# Side-chain swaps in a nanobody against a Ruminococcus DUF2383 protein

The nanobody covered a mostly helical surface of a DUF2383 domain-containing protein from Ruminococcus, where small and nonpolar residues lay among lysines and glutamates. All structures and binding effects here were computed, and only experiments could confirm them.

Target sequence: MTSQEQHVLDEFYKNAVMGADATSTILPKADHPDLRQELCKQLEFYQSRKEEIRSQMQQAHVQPVQQSDMAKFWANANIQLHCLGGASANEIAKLMLKGTNTGVVQLTEVLHNSPDISDQLKRQGKAFVRHEEAYMERLKAYL

Starting nanobody: QVQLQESGGGLVQPGGSLRLSCAASGTIDSFIAAGWYRQAPGKERELVASIFLRGLTEYAESVEGRFTISRDNVKNTLYLQMNSLKPEDTAMYYCRDRLYESWGQGTQVTVSS

Here is the predicted structure of the unmutated complex.
């Protein structure tokens, strides 16, 4: 694995981690059942991407970029401890669109700046972006 | 019922530092999208700093590089670290939760030579 490929996988992993953390944090606040279902599906997507990328790094004998232990602890404790506060579906959608778009920009930039990576990594990154764009389109229904 | 409480304001000399805190309670049990605003006498309330999901932060141009917004969701507290304070930073500072559209009562910051 080249150093450029390692950087790309690091960026994919960070994006998936941040997406999972954001989604799991906001999920208990969603009262709208269709939106909550969408958020659950998206959380599963990010968790699956995290596991996929971690496996790729382990096979290449590379360690993924780590978040602080406190951030991991907080995310887990927050999900279990918080009661539902009814935030509007409109505000949740706005926040998730803003955050997801930030992730799309970051993924797109890393792909453009990394032309010498394997075709498999290019396809993986593009599929990640396409999924996020489709998710953003579905979120617009709540604006 | 009061859900946001600011503290940490005071009188400081130019070039000094202050750290504002905003404690949340009740319905606001974590800061997901939040910000600090300020209002100087005779002026409209203006955005100073915002924090969003994925650690995204935004700053007013007048404070960028000098102020840092952060949050600690274990302590349920929003912070504003203010460095290199100037007299034009004198204002009442308000904490706002954007998810529930709630405001605190404000804390006064006065920067005088």
């Amino acid at each position: 694995m080249t150093s450029q490929e390692q950087h790309v996988l690091d960026e994919f992993y960070k994006n998936a981690v941040m997406g999972a953390d954001a989604t799991s944090t906001i999920l208990p606040k969603a009262d709208h059942p269709d939106l909550r279902q969408e958020l659950c599906k998206q959380l599963e997507f990010y968790q699956s991407r995290k596991e996929e990328i971690r496996s790729q790094m382990q096979q290449a004998h590379v360690q993924p970029v780590q978040q602080s232990d406190m951030a991991k602890f907080w995310a887990n404790a927050n999900i279990q401890l918080h009661c539902l506060g009814g935030a509007s579906a409109n505000e949740i959608a706005k926040l998730m669109l803003k955050g997801t778009n930030t992730g799309v920009v970051q993924l797109t930039e890393v792909l453009h700046n990394s032309p010498d990576i394997s075709d498999q990594l290019k396809r993986q990154g593009k599929a990640f972006v396409r999924h996020e764009e489709a998710y953003m389109e579905r979120l617009k229904a709540y604006l | 019922q009061v859900q946001l409480q600011e503290s940490g304001g005071g009188l400081v000399q130019p070039g000094g530092s202050l750290r504002l805190s905003c404690a949340a309670s009740g319905t606001i049990d974590s800061f997901i999208a939040a910000g600090w605003y300020r209002q100087a006498p005779g002026k409209e309330r203006e955005l100073v700093a915002s924090i969003f999901l994925r650690g995204l932060t935004e700053y007013a141009e007048s404070v960028e590089g000098r102020f840092t917004i952060s949050r600690d969701n274990v302590k349920n507290t929003l912070y504003l670290q203010m460095n290199s304070l100037k007299p034009e930073d004198t204002a009442m500072y308000y904490c706002r939760d954007r998810l529930y559209e709630s405001w605190g009562q404000g804390t006064q910051v006065t920067v005088s030579s």

Residues were numbered sequentially along each chain, without an antibody numbering scheme. Each variant was compared with the reference, the best design up to that point.

## Variant 1: I32->V and Y100->D

Swapping I32->V in CDR1 and Y100->D in CDR3 gave a variant predicted to bind far worse than the starting nanobody. Binder I32 had rested against target T25 and K29, while Y100 had touched target A87 and hydrogen-bonded to the G85 backbone. The variant could not be placed reliably, so neither swap could be singled out, and both were dropped.

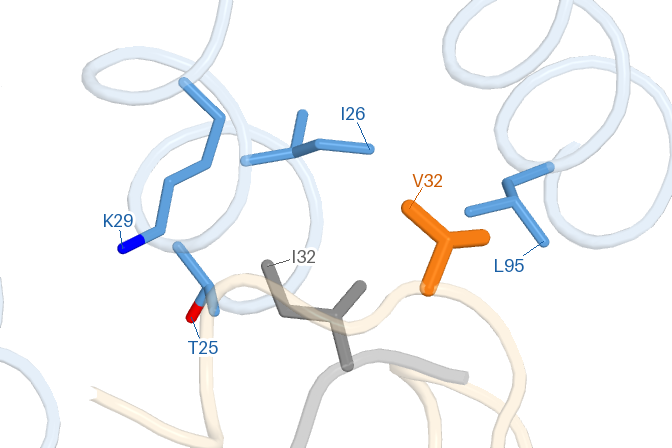
I32->V overlaid on the earlier pose near target T25, I26, K29 and L95, with the old side chain gray, the new one orange and target residues blue. Throughout, dashed lines are the polar contacts of just the one model drawn; only those that persist from model to model count as bonds in the text.

## Variant 2: F52->Y and L53->W

With F52->Y and L53->W in CDR2, computed binding went up sharply. Binder L53 had touched only target A22, whereas tryptophan spread over G19, A22, M96, G99 and T100 and hydrogen-bonded to the L95 backbone. Glycine and alanine leave room on a helix surface, which probably suited the broad indole ring. Binder Y52 kept the contact with target K98 and added L95, so either swap may have contributed.

The pose also shifted. Binder R54 traded a hydrogen bond to target Y46 for contacts with N15, T102 and G103, while binder D29 and I32 lost touch with target K29. This variant became the reference.

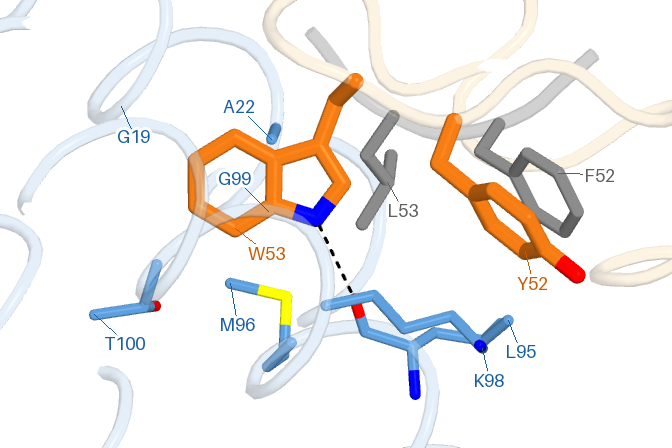
L53->W and F52->Y with target G19, A22, L95, M96, K98, G99 and T100.

## Variant 3: I32->V and R98->N

The variant carrying I32->V and R98->N ranked higher. Although smaller than isoleucine, binder V32 kept target A22 and T25 and added I26 and L95, while neighbouring A33 lost its contact with L95. In CDR3, N98 gave up the arginine's salt bridge to target E91 and found no lasting partner. A better nonpolar fit at position 32 was a plausible but unisolated cause, and it cast suspicion on Y100->D in variant 1. Both swaps were carried forward.

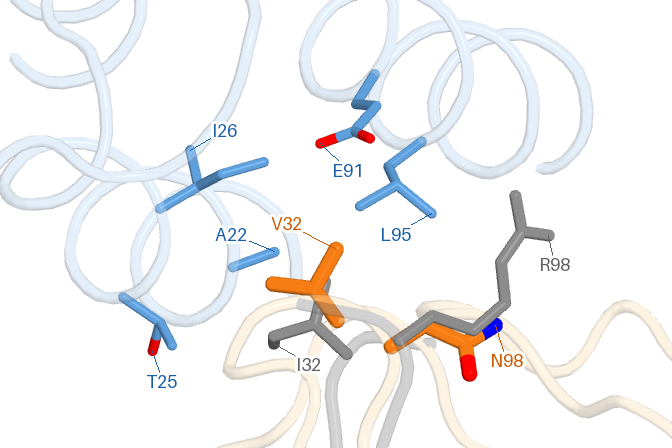
I32->V and R98->N with target A22, T25, I26, E91 and L95.

## Variant 4: W53->A and L56->S

Together, W53->A and L56->S were predicted to be strongly deleterious. Alanine removed the ring that had covered target G19, A22 and G99, and serine replaced a leucine lying along target K98. No dependable complex emerged, plausibly because CDR2 had lost so much nonpolar surface.

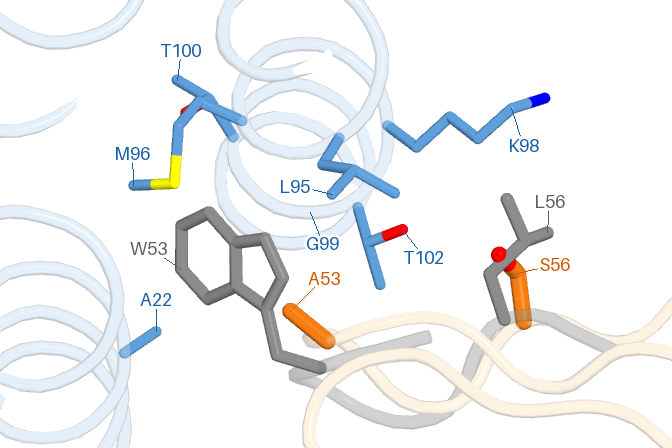
W53->A and L56->S overlaid on the earlier pose near target A22, L95, M96, K98 and G99.

## Variant 5: E58->S and L99->K

A much weaker binder was expected from E58->S with L99->K. Binder E58 in CDR2 had formed a salt bridge with target K98, and L99 in CDR3 had leaned on target T25, I26 and K29. The new arrangement was uncertain, but removing a negative charge beside one target lysine and adding a positive charge beside another could both have been costly.

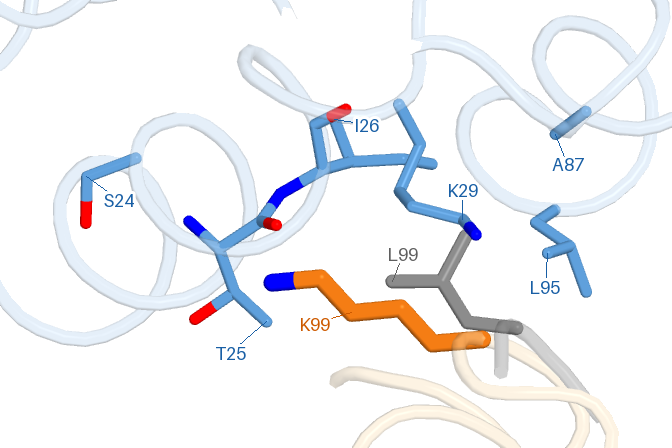
L99->K overlaid on the earlier pose near target T25, I26, K29, A87 and L95.

## Variant 6: E58->Q and Y100->S

Computed binding went down steeply after E58->Q and Y100->S. Glutamine kept roughly the shape of glutamate without the charge that paired with target K98, and serine lacked the ring that had rested on target K29. With no trustworthy pose, the loss could not be divided between them.

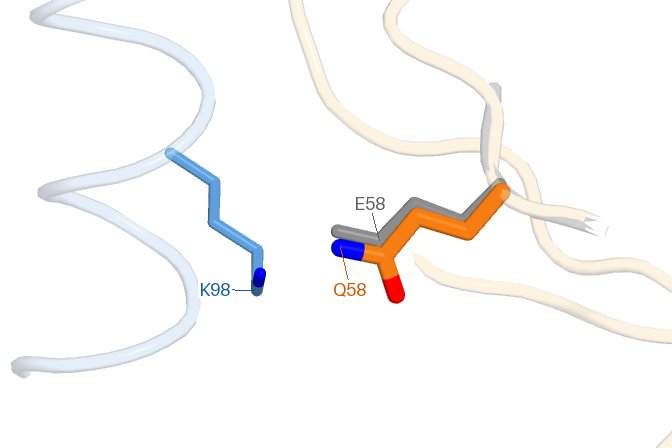
E58->Q overlaid on the earlier pose beside target K98.

## Variant 7: D29->P and L99->F

The nanobody with D29->P and L99->F was predicted to bind better. In CDR1, D29 had been left without a stable partner, whereas proline touched target T25. Binder F99 gave up T25 but kept target I26 and K29, reached A87, I92 and L95, and hydrogen-bonded to K29 through its own backbone. The larger ring appeared to fill this nonpolar patch more fully, although proline may have shared in the gain.

Binder W53 also settled against target L95, and Y100 gained a hydrogen bond to the target T25 backbone. Both swaps entered the reference.

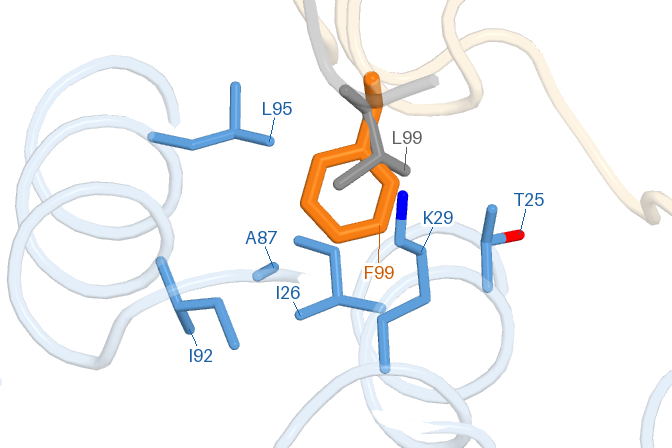
L99->F with target T25, I26, K29, A87, I92 and L95.

## Variant 8: R54->S and Y100->Q

The pairing of R54->S and Y100->Q ranked far lower. Binder R54 had made hydrogen bonds with target N15, G99 and Q106, lain against M18, T102 and G103, and formed a salt bridge with E132. Serine was presumably too short to span that network, while glutamine removed the aromatic contact with target K29. The variant's own contacts remained unresolved.

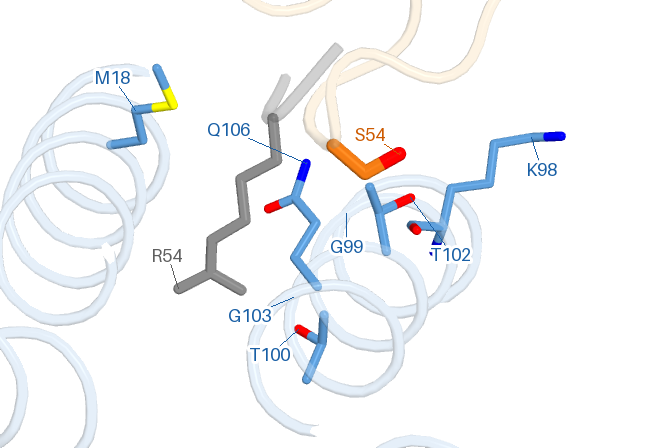
R54->S overlaid on the earlier pose near target M18, G99, T102, G103 and Q106.

## Variant 9: T27->A and Y100->S

T27->A with Y100->S was expected to make a weaker binder. Position 27 in CDR1 had no persistent target contact before or after. Serine at binder position 100 lost the contacts with target T25 and K29, and in the shifted pose F99 lost target A87 and its hydrogen bond to K29, while W53 no longer lay against L95. This suggested that tyrosine helped seat the neighbouring residues. The drop was milder than in variant 6, hinting that E58->Q had added a cost there, although the references differed.

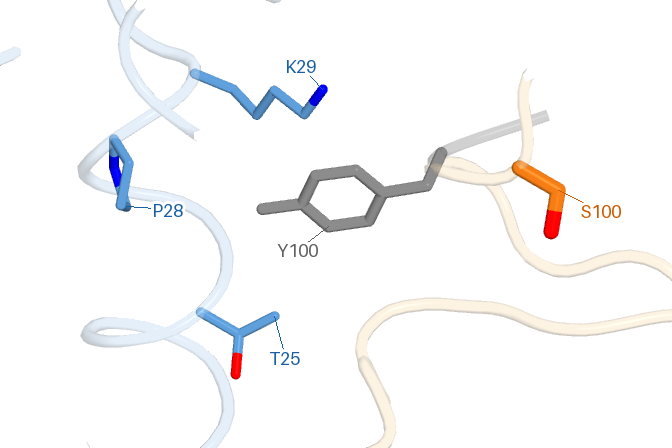
Y100->S with target T25, P28 and K29.

## Variant 10: R54->L and F99->W

Introducing R54->L and F99->W was predicted to be highly deleterious. Leucine could not reproduce the arginine's side-chain hydrogen bonds or its salt bridge to target E132. Tryptophan may also have been too bulky for the patch around target I26 and I92, but the modelled complex was too uncertain to show this.

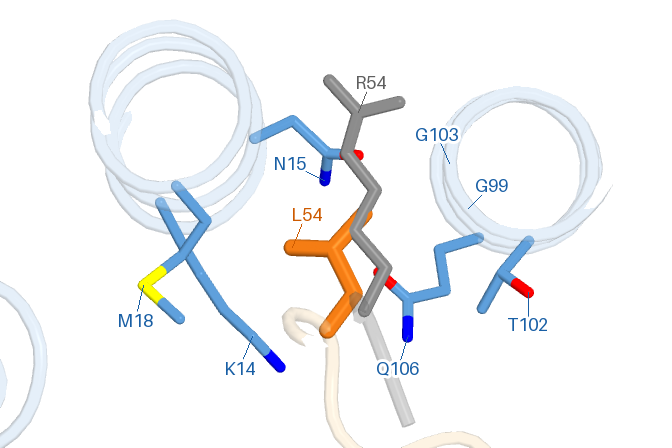
R54->L with target N15, M18, G99, T102, G103 and Q106.

## Variant 11: P29->N and Y52->A

With P29->N and Y52->A, the nanobody was predicted to bind much worse. Binder N29 formed hydrogen bonds to target S24 and W74 and touched M70. However, A52 only grazed target L95, where tyrosine had covered both L95 and K98. Binder E58 also lost its salt bridge, and R54 lost some contact with target N15 and Q106. The new CDR1 contacts apparently could not offset a loosened CDR2.

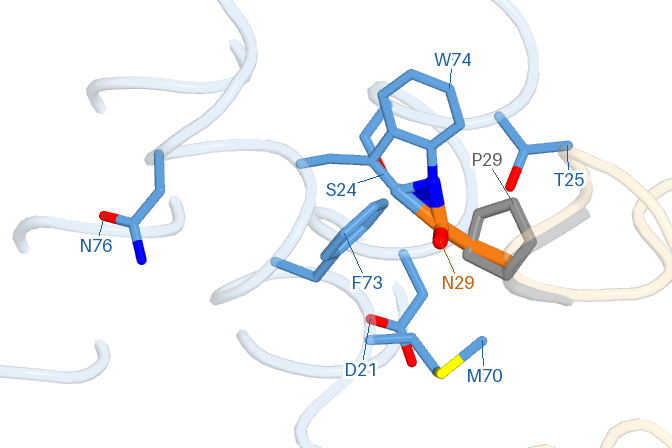
P29->N with target S24, T25, M70 and W74.

## Variant 12: S30->W and E58->Y

The swaps S30->W and E58->Y sent computed binding far down. The backbone of binder S30 had hydrogen-bonded to target T25, a close approach that tryptophan might have crowded, and tyrosine removed the charge facing target K98. No convincing pose was available to check either explanation.

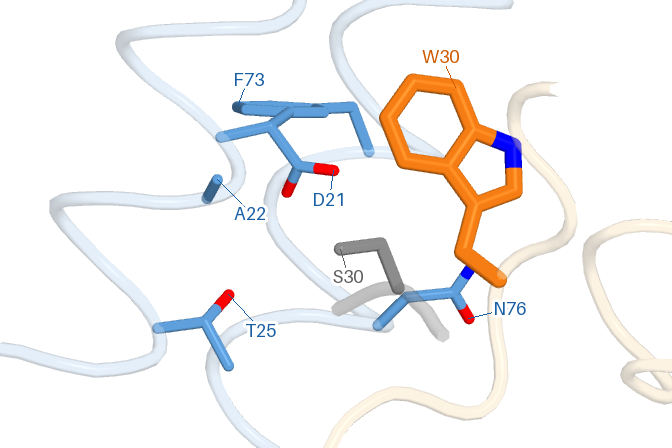
S30->W with target D21, A22, T25, F73 and N76.

## Variant 13: S30->G and Y52->S

The variant with S30->G and Y52->S ranked much lower, and its position on the target was unclear. Glycine could in principle have kept the backbone hydrogen bond to target T25, though with a more flexible loop. Serine removed the ring from target L95 and K98, which, alongside variant 11, suggested that binder position 52 favored an aromatic residue.

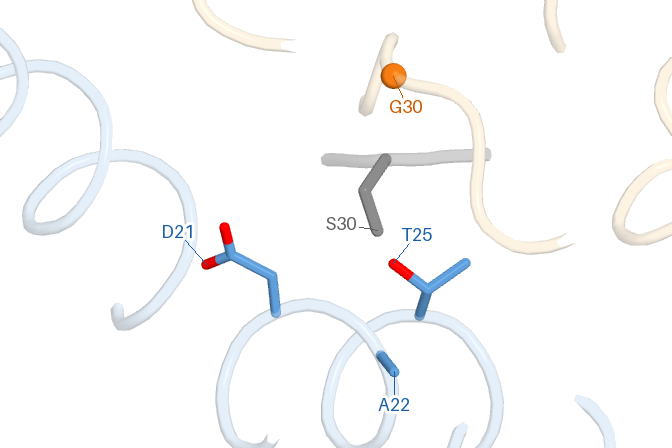
S30->G overlaid on the earlier pose near target D21, A22 and T25.

## Variant 14: R54->I and L56->A

R54->I combined with L56->A was expected to yield a far weaker binder. Isoleucine offered neither charge for target E132 nor side-chain hydrogen bonds for N15, and alanine shortened the side chain that had met target K98. No reliable binding mode was found, as with the other replacements of R54, although each had come with a second swap.

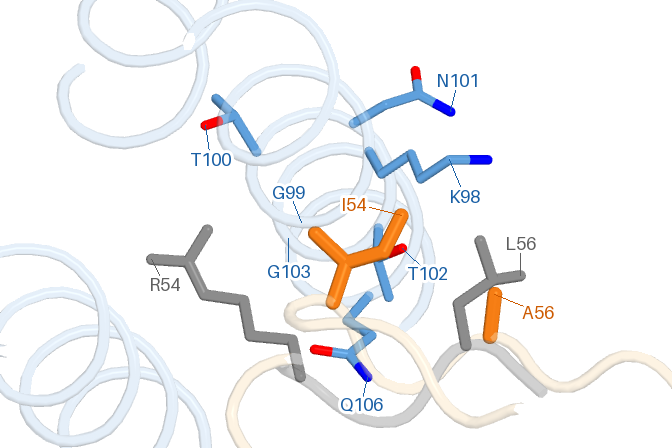
R54->I and L56->A overlaid on the earlier pose near target K98, G99, T102, G103 and Q106.

## Variant 15: T27->L and L56->M

T27->L and L56->M were predicted to be about neutral. Binder L27 found no regular partner, and M56 preserved the leucine's contact with target K98. Binder E58 lost its salt bridge to that lysine as Y52 gained a hydrogen bond to it, so one polar contact may have compensated for the other. The reference was retained.

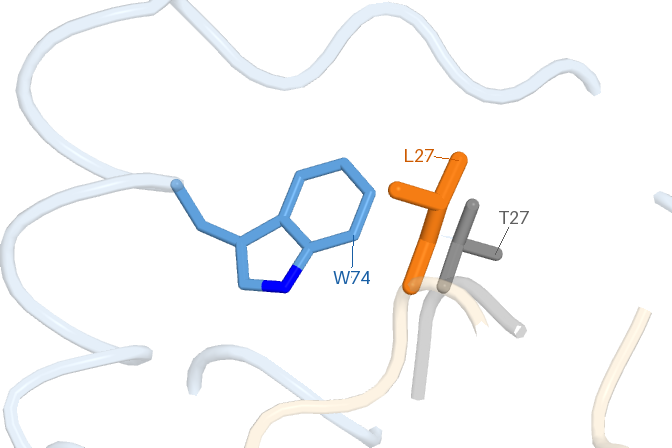
T27->L with target W74.

## The resulting design

The best design was variant 7, which carried D29->P, I32->V, F52->Y, L53->W, R98->N and L99->F. It was predicted to bind far better than the starting nanobody, with a confidently modelled interface.

Final nanobody: QVQLQESGGGLVQPGGSLRLSCAASGTIPSFVAAGWYRQAPGKERELVASIYWRGLTEYAESVEGRFTISRDNVKNTLYLQMNSLKPEDTAMYYCRDNFYESWGQGTQVTVSS

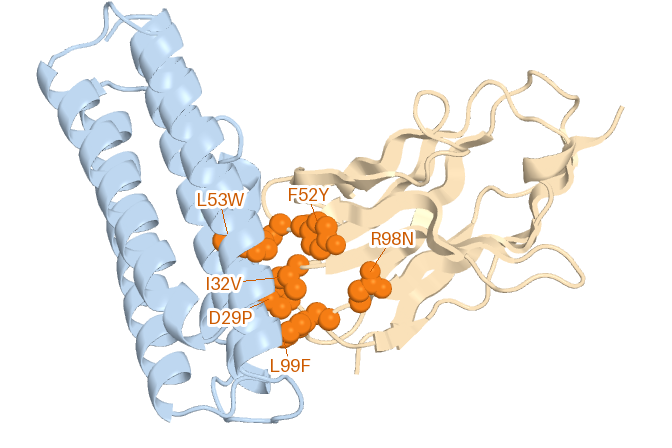
The whole final complex, with the target pale blue, the binder pale orange and side chains that differ from the start as orange spheres.

## What the target favored in a binder

Because swaps came in pairs, preferences at single positions were inferences. In CDR2, the predictions favored an aromatic residue at 52 against target L95 and K98, tryptophan at 53 over the small G19, A22 and G99, and arginine at 54 reaching N15 and E132. Beside target K98, leucine or methionine served at binder position 56, and glutamate was preferred at 58, although its salt bridge was not indispensable.

In the other loops, the predictions favored compact nonpolar residues at binder positions 29 and 32 near target T25, phenylalanine at 99 against I26, I92 and L95, and tyrosine at 100 beside K29. They argued against shrinking the interface aromatics, replacing R54 or E58, placing charges at binder positions 99 or 100 and, less certainly, introducing tryptophan at 30 or 99.